# A nanobody against a penicillin-binding C-terminal domain

The starting design is a nanobody (VHH) that lies across the β-strands of its target, touching them with its framework as well as its three CDR loops. The target is a penicillin-binding C-terminal domain-containing protein from a Verrucomicrobiota bacterium, possibly just one domain of it. All structures and binding outcomes here are predictions, with no experimental measurements behind them.

Target sequence: MPRKLPPPFLPGTAAEFVARSGNVPRITSPSSEREILLTSANTIPLQAKADADVREIYWFAGKTFIGKGPPQEVVSWKASAGQYELIALDDHGRSASSAITVQ

Starting design: QVQLQESGGGLVQAGGSLRLSCAVSGITVSDYNMYWYRQAPGKQRELVAIIFDDGSIDYADSAKGRFTISRDNTKNTVYLQMDNLKPEDTAVYYCNAWDYIDHYWGQGTQVTVSS

Structure prediction before any mutation:
Amino acid sequence: MPRKLPPPFLPGTAAEFVARSGNVPRITSPSSEREILLTSANTIPLQAKADADVREIYWFAGKTFIGKGPPQEVVSWKASAGQYELIALDDHGRSASSAITVQ
Amino acid sequence: QVQLQESGGGLVQAGGSLRLSCAVSGITVSDYNMYWYRQAPGKQRELVAIIFDDGSIDYADSAKGRFTISRDNTKNTVYLQMDNLKPEDTAVYYCNAWDYIDHYWGQGTQVTVSS
Repeated sequence: MPRKLPPPFLPGTAAEFVARSGNVPRITSPSSEREILLTSANTIPLQAKADADVREIYWFAGKTFIGKGPPQEVVSWKASAGQYELIALDDHGRSASSAITVQ
Repeated sequence: QVQLQESGGGLVQAGGSLRLSCAVSGITVSDYNMYWYRQAPGKQRELVAIIFDDGSIDYADSAKGRFTISRDNTKNTVYLQMDNLKPEDTAVYYCNAWDYIDHYWGQGTQVTVSS
């Protein structure tokens, strides 16, 4: 699955109105189409684009929290070799995911 | 079947306090990241606080210093203690559990802070 969306709020609530106005974050680093080779620093730069209403992106590998930062700011992830579900969650509850392989 | 039930909302004067509860069934709260969101009329939903499965916590800037998220694993319940409430805290507050496949949402509890 290329991405996940949160479920909509219940019909007829103020939350239904908000659901029409936002895009999920777009993970721009690392690329999901390539195997990622660890550098000598053992870190992978994480970066995402987001709508203007986003102040924070929270990063996860599976259920494990990596770190957070504003959109476009690089978050450094110290990763081991392996396969991961990388997730970017914004401060509005919108999320995107990318399967990555690190060697 | 996962169910989340919020309670504890109500009307309170500015400077007052409320404690919200999110009673959860169908999952064990300590195995998940648990979230509080809020949504005011005409505004976008916004994150308020997270308690991660390892027990660490994060707050939105608007909540820091005034709100406290906590978890009682024996009652499978997550709390949001809200102190020094302001009119801008008026919103429906939602509890959320996320397993990066599905989100589980409660129906929300109304908090209204009068000046």

Numbering is sequential along each chain and follows no antibody scheme. Residues belong to the binder unless marked as the target's.

At the centre, Y35, I50, F52 and W98 cover a hydrophobic patch formed by target Y58, F60, F65, I87 and L89. Framework residues Y37, Q44, R45 and L47 surround the target's turn from D91 to G93. At the rim, D58 pairs with target K68, and Y100 rests against target G62, K63, E85 and I87.

## The hydrophobic patch and CDR3

The first mutant is D53Q/W98N. D53 in CDR2 only grazes target K63, whereas W98 in CDR3 lies against target I87, L89 and S95. The predicted effect on affinity is detrimental, so the starting design remains the running best. The mutant cannot be placed reliably on the target. A small polar amide probably covers aliphatic side chains poorly, although D53Q may share the blame.

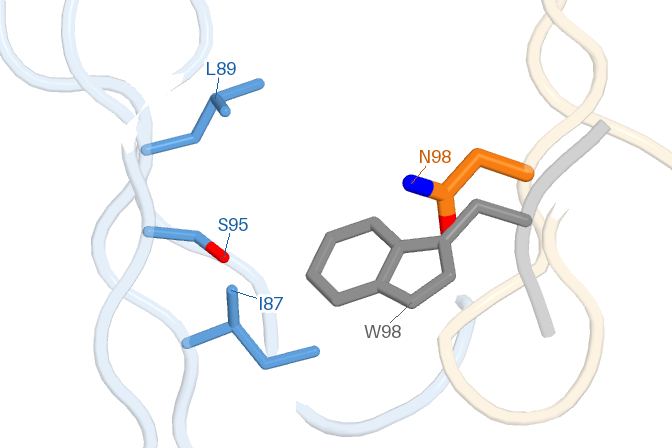
W98N is shown with the old side chain in gray, the new one in orange, and target I87, L89 and S95 in blue. Each close-up shows one of several predicted models, with close polar atoms joined by dashes; the text follows the consensus of the predictions, so the two can differ.

W98M alone replaces the same tryptophan over target I87, L89 and S95. Due to this replacement, the modelled interaction is reinforced, and the mutant becomes the running best. In a shifted pose, M98 meets target F60 and L89, N33 hydrogen-bonds to the backbone of target K63, and K64 no longer sits near the like charge of target K68. Methionine, hydrophobic but flexible, may let the binder settle where the rigid indole does not.

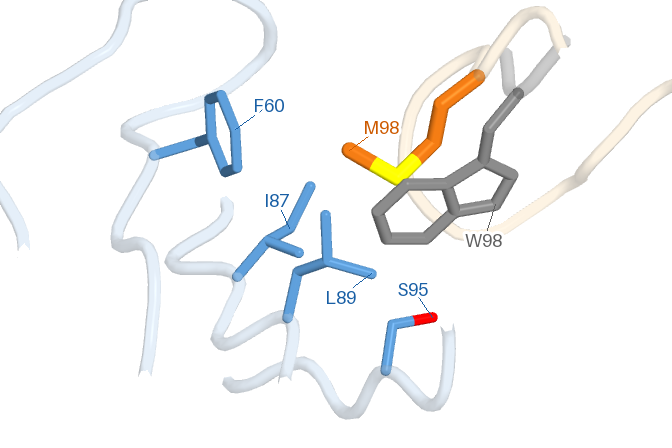
W98M is shown among target F60, I87, L89 and S95.

Y104R changes a CDR3 tyrosine that has no lasting contact with the target. The prediction is a large regression from the running best. R104 reaches target A14, but the binder moves and Y100 loses its packing against target G62, E85 and I87. The new contact apparently fails to repay what is lost elsewhere in the loop.

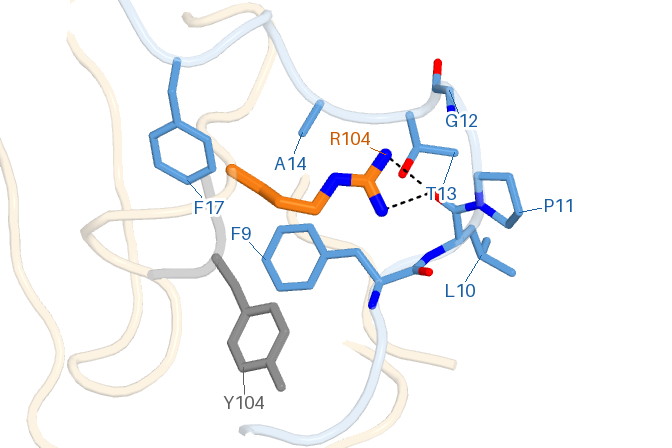
Y104R is shown near target F9 through A14 and F17, with the old binder laid onto the new pose.

F52K replaces the CDR2 ring that rests on target F60 and F65. The computed verdict is greatly reduced binding, and no dependable pose emerges. Lysine probably gives up aromatic packing while bringing a charge to a surface that cannot compensate for burying it.

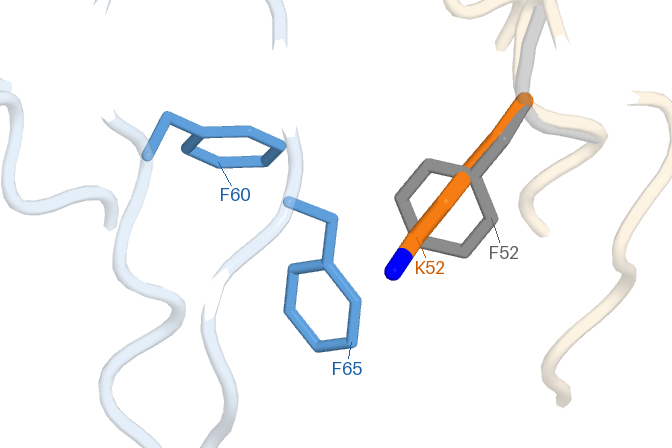
F52K is laid onto the earlier design's pose beside target F60 and F65.

Y100I alters the CDR3 residue now lying against target G62, E85 and I87. It gives a worse predicted binder. I100 keeps target G62 and E85 but loses target I87, and as the pose shifts, W105 leaves target P6. The β-branched side chain may be the wrong shape for this part of the loop.

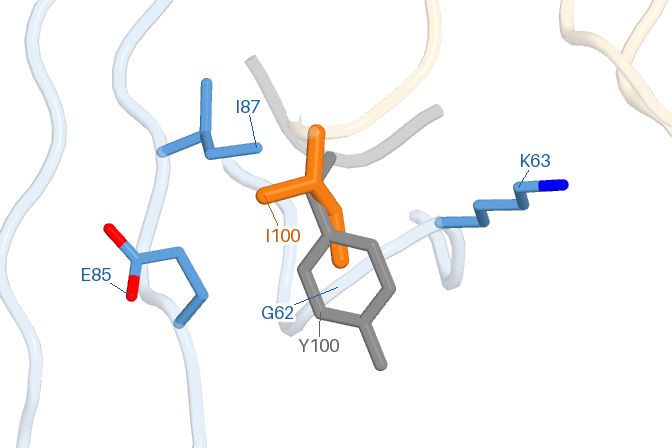
Y100I is shown with target G62, K63, E85 and I87.

## The rim around target K63

Y32R/N33P changes two CDR1 neighbours: Y32 brushes target K63, and N33 hydrogen-bonds to that lysine's backbone. The expected effect on affinity is strongly detrimental, and the binder's placement becomes uncertain. Proline cannot donate a hydrogen bond, and arginine may repel the lysine, so either replacement could be responsible.

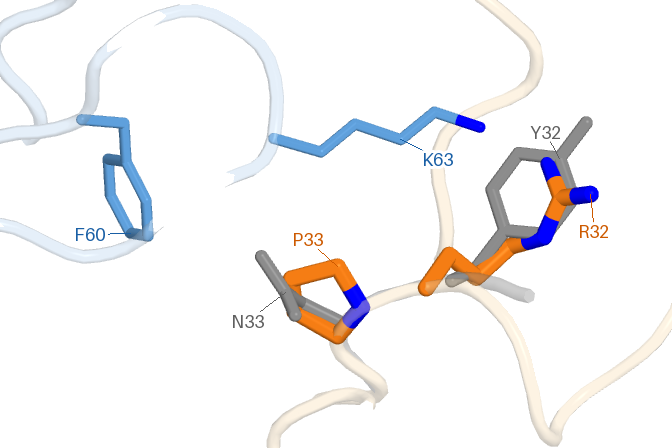
Y32R/N33P is laid onto the earlier design's pose near target F60 and K63.

Y100P returns to the tyrosine covering target G62, E85 and I87. With this replacement, the predicted interaction is reinforced, and proline joins M98 in the running best. P100 only skims target K63, E85 and I87, so contacts do not explain the gain. One possibility is that proline restricts CDR3 to a favorable shape.

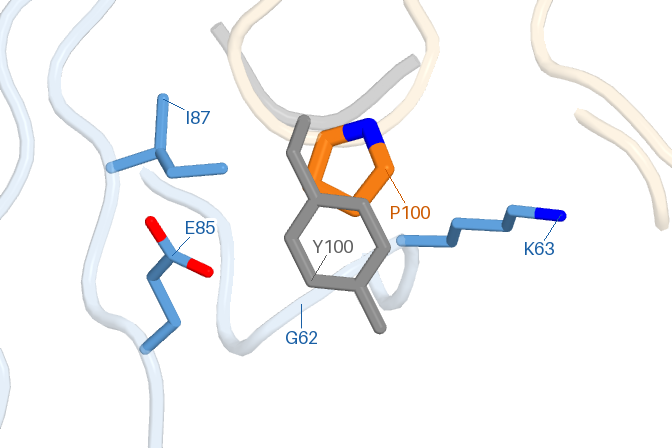
Y100P is shown beside target G62, K63, E85 and I87.

## CDR2 and CDR3 across the target's strands

D58M/D102W alters both loops. D58 in CDR2 hydrogen-bonds to target Y58 and forms a salt bridge with target K68, while D102 in CDR3 has no regular partner. The modelled result is a steep regression from the running best, without a trustworthy pose. Methionine can make neither polar interaction, a likely cause, though the added tryptophan may also contribute.

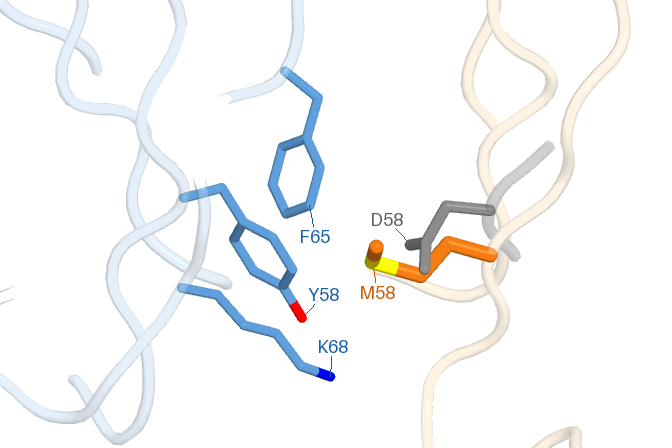
D58M is shown with target Y58, F65 and K68.

I101R/H103Q lies in CDR3, where I101 leans on target I87 and H103 hydrogen-bonds to target S95 and the backbone of target G93. The verdict is much weaker predicted binding. R101 merely grazes target E85, and Q103 keeps neither hydrogen bond. P100 takes over from Y32 against target K63, and Q44 gains packing against target D53, but these changes apparently cannot offset the losses.

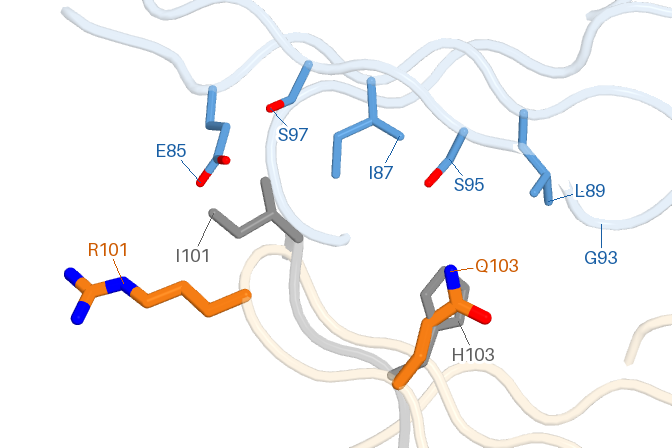
I101R/H103Q is shown against target E85, I87, L89, G93, S95 and S97.

I50Y replaces the CDR2 isoleucine that sits against target Y58. It gives a far worse binder in the prediction, with no well-defined pose. The space between the two proteins may be too tight here for a tyrosine ring.

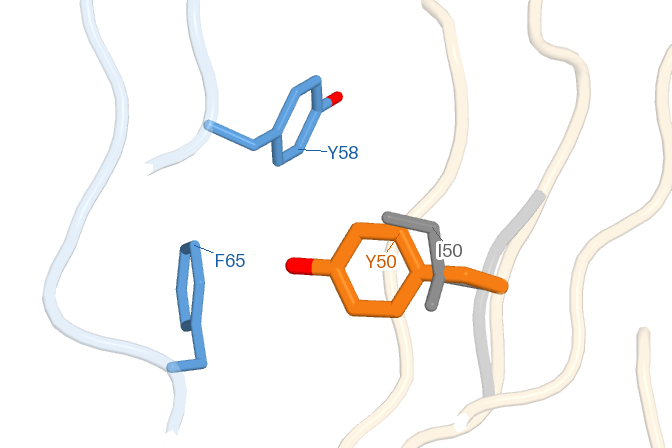
I50Y is laid onto the earlier design's pose beside target Y58 and F65.

Y59F removes the hydroxyl from a CDR2 residue in glancing contact with target K68. No effect on affinity is expected, and the replacement is not kept. F59 touches that lysine just as lightly, although the pose shifts and Q39 meets target F17. The hydroxyl seems dispensable.

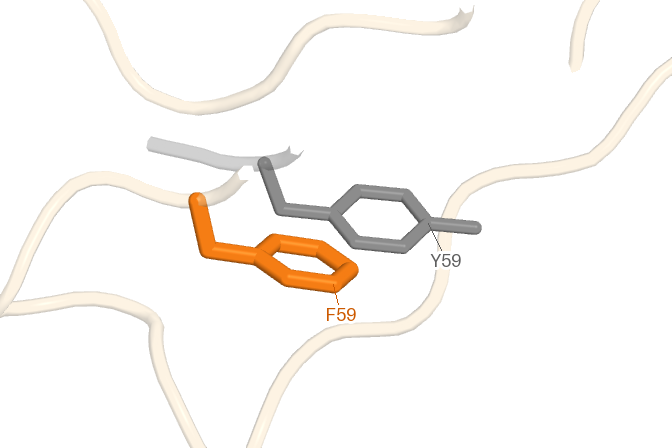
Y59F is shown with no target residue close enough to be drawn.

D58E lengthens the aspartate that bonds to target Y58 and K68. Due to this replacement, the computed interaction is severely undermined. E58 keeps the salt bridge and reaches target F65, but the hydrogen bond to target Y58 disappears. The binder also shifts, separating Y32 from target K63 and Y37 from target H92. Charge alone seems insufficient; the site probably needs aspartate's shorter reach.

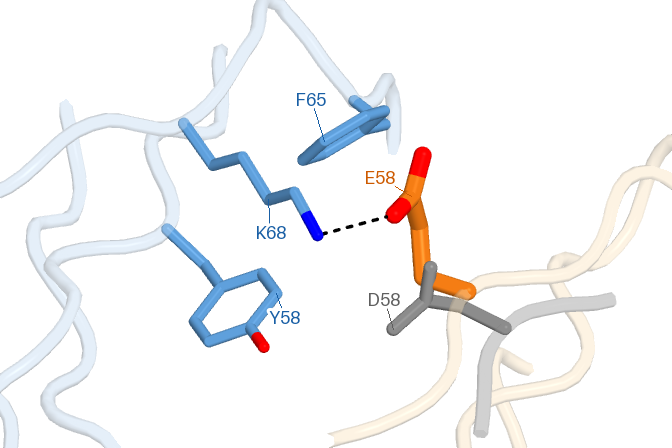
D58E is shown among target Y58, F65 and K68.

M98F/P100S replaces the methionine on target F60 and L89 and the proline that skims target K63, E85 and I87. The prediction is a major regression from the running best. F98 contacts target I87 instead, S100 meets target G62 and I87, and Y32 leaves target K63. A rigid ring may fit methionine's niche poorly, or serine may loosen the loop; this mutant cannot separate the two.

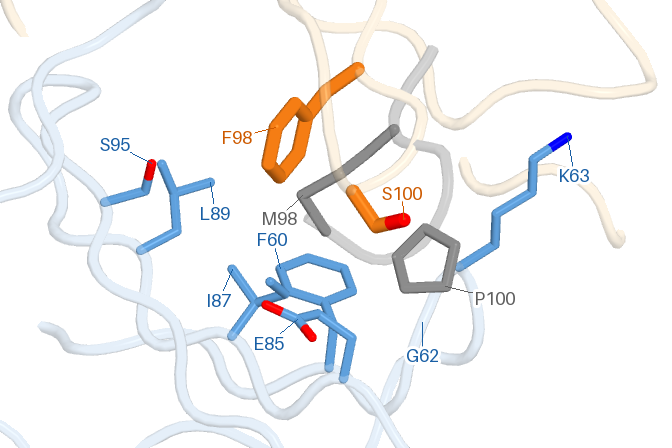
M98F/P100S is shown with target F60, G62, K63, E85, I87, L89 and S95.

## CDR1 and its neighbouring loops

D31A/Y35F changes CDR1, where the backbone of D31 hydrogen-bonds to target K63 and Y35 rests on target L89. The computed verdict is improved binding, and both replacements enter the running best. A31 only brushes the lysine, while F35 stays on target L89. In the shifted pose N33 gains target F60, M98 loses target L89, and I101 loses target I87. Removing a hydroxyl from a hydrophobic contact may help, but neither replacement can be credited alone.

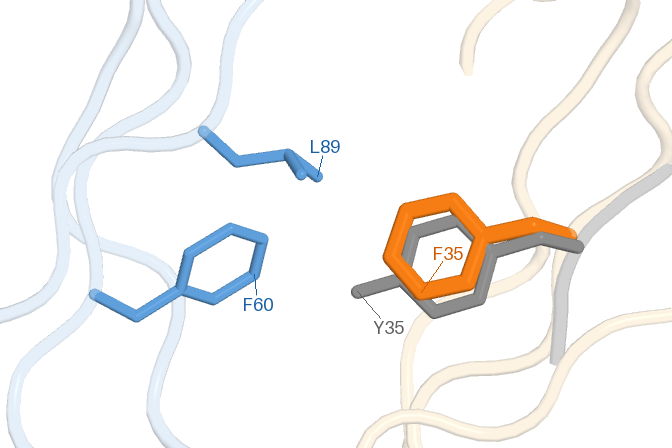
Y35F is shown beside target F60 and L89.

I101R, this time alone, replaces an isoleucine that now lies against target E85. It leaves predicted binding about the same and is not kept. The pose moves, R101 makes only slight contact with that glutamate, and P100 settles against it. This tolerance suggests that H103Q is the costly half of I101R/H103Q, although the surrounding design differs.

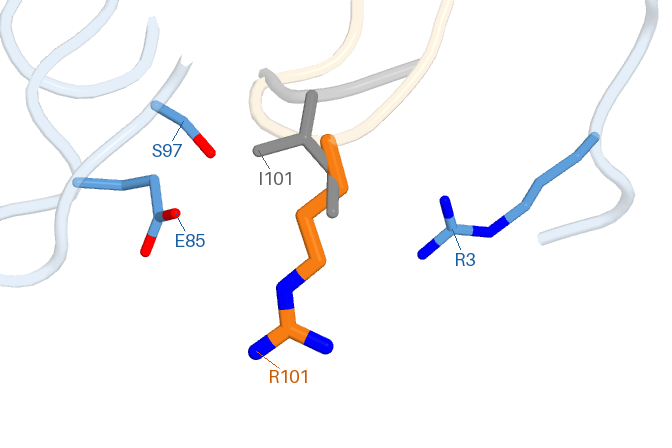
I101R is shown near target R3, E85 and S97.

Y32V/P100Y removes the tyrosine lying on target K63 and restores one at position 100, where proline now contacts target G62 and K63. The predicted effect on affinity is beneficial, making this the running best. V32 has no persistent contact, while Y100 covers target G62, K63 and E85. As the binder shifts, M98 regains target L89, I101 meets target S95, and D99 forms a salt bridge with target K63. Since proline is favored earlier, the preference at position 100 probably depends on its neighbours; a smaller residue 32 may make room for CDR3.

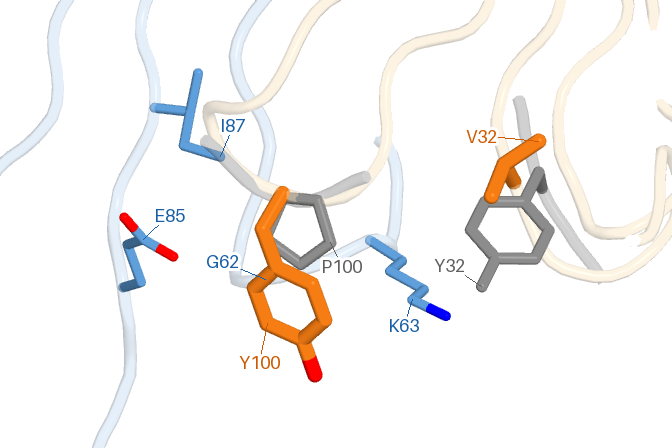
Y32V/P100Y is shown with target G62, K63, E85 and I87.

D53Y/I101N changes the binder's D53, which grazes target K63, and I101, now lying along target S95, A96 and S97. The modelled interaction is essentially undisturbed, and the running best stands. Y53 leans on the lysine, while N101 contacts target I87 and S97 and hydrogen-bonds to target S95. The new interactions may simply balance those given up.

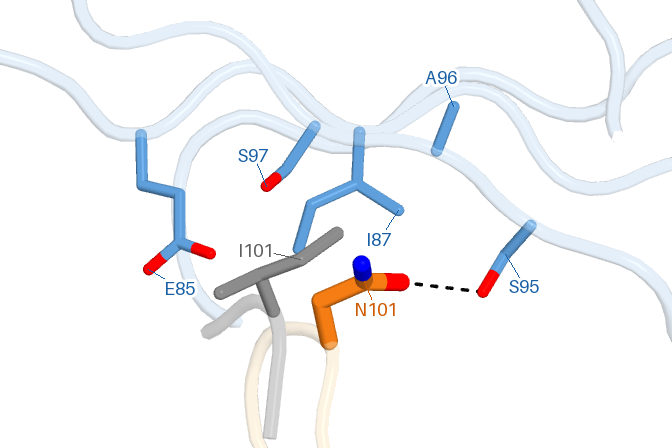
I101N is shown beside target E85, I87, S95, A96 and S97.

F52G/M98V shortens two central residues, F52 on target F60 and F65 and M98 on target F60 and L89. The computed result is a large regression from the running best, and no reliable pose is found. Together the replacements probably leave much of the hydrophobic patch uncovered.

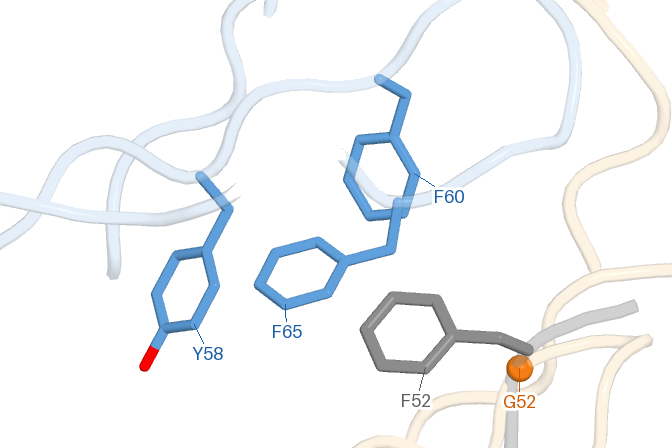
F52G is shown with target Y58, F60 and F65.

F35V/Y104F alters F35, on target L89, and Y104, which now rests against target K4. The verdict is essentially unchanged predicted binding, so neither replacement is kept. Neither new residue holds a steady contact. In the shifted pose, F52 and D58 pack against target Y58, and Q44 trades packing against target H92 for a hydrogen bond to target R94. These gains may compensate for the losses.

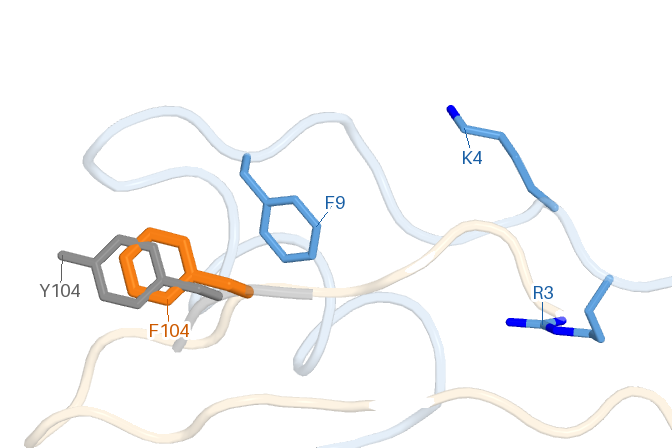
Y104F is shown near target R3, K4 and F9.

## The whole interface

The best design overall is D31A/Y32V/Y35F/W98M, with position 100 back at its original tyrosine. It is predicted to bind far better than the starting design, and its interface is modelled with confidence.

Final design: QVQLQESGGGLVQAGGSLRLSCAVSGITVSAVNMFWYRQAPGKQRELVAIIFDDGSIDYADSAKGRFTISRDNTKNTVYLQMDNLKPEDTAVYYCNAMDYIDHYWGQGTQVTVSS

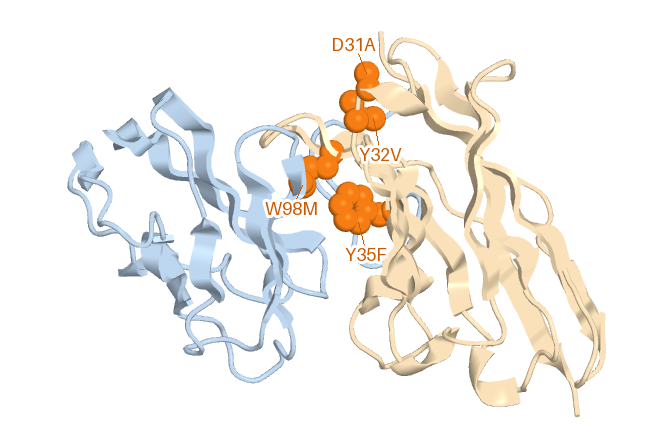
The final complex shows the target in pale blue and the binder in pale orange, with side chains that differ from the start as orange spheres.

The predictions favor closely fitted hydrophobic side chains at the centre: I50 on target Y58, aromatic F52 on target F60 and F65, and flexible M98 on target F60 and L89. Around them, they favor precisely placed polar groups: D58 for target Y58 and K68, H103 for target S95, and N33 and D99 for target K63. Position 100 suits proline or tyrosine, depending on its neighbours. The framework contacts with target D91 to G93 persist, though no mutant tests them directly, and positions 35, 53, 59 and 101 tolerate some variation.

The predictions disfavor a positive charge at 52 or 104, a bulky ring at 50, isoleucine at 100, and even one extra methylene at 58. Less certainly, because the evidence comes from paired replacements, they also argue against giving up N33 or H103, or exchanging M98 for a short or rigid side chain.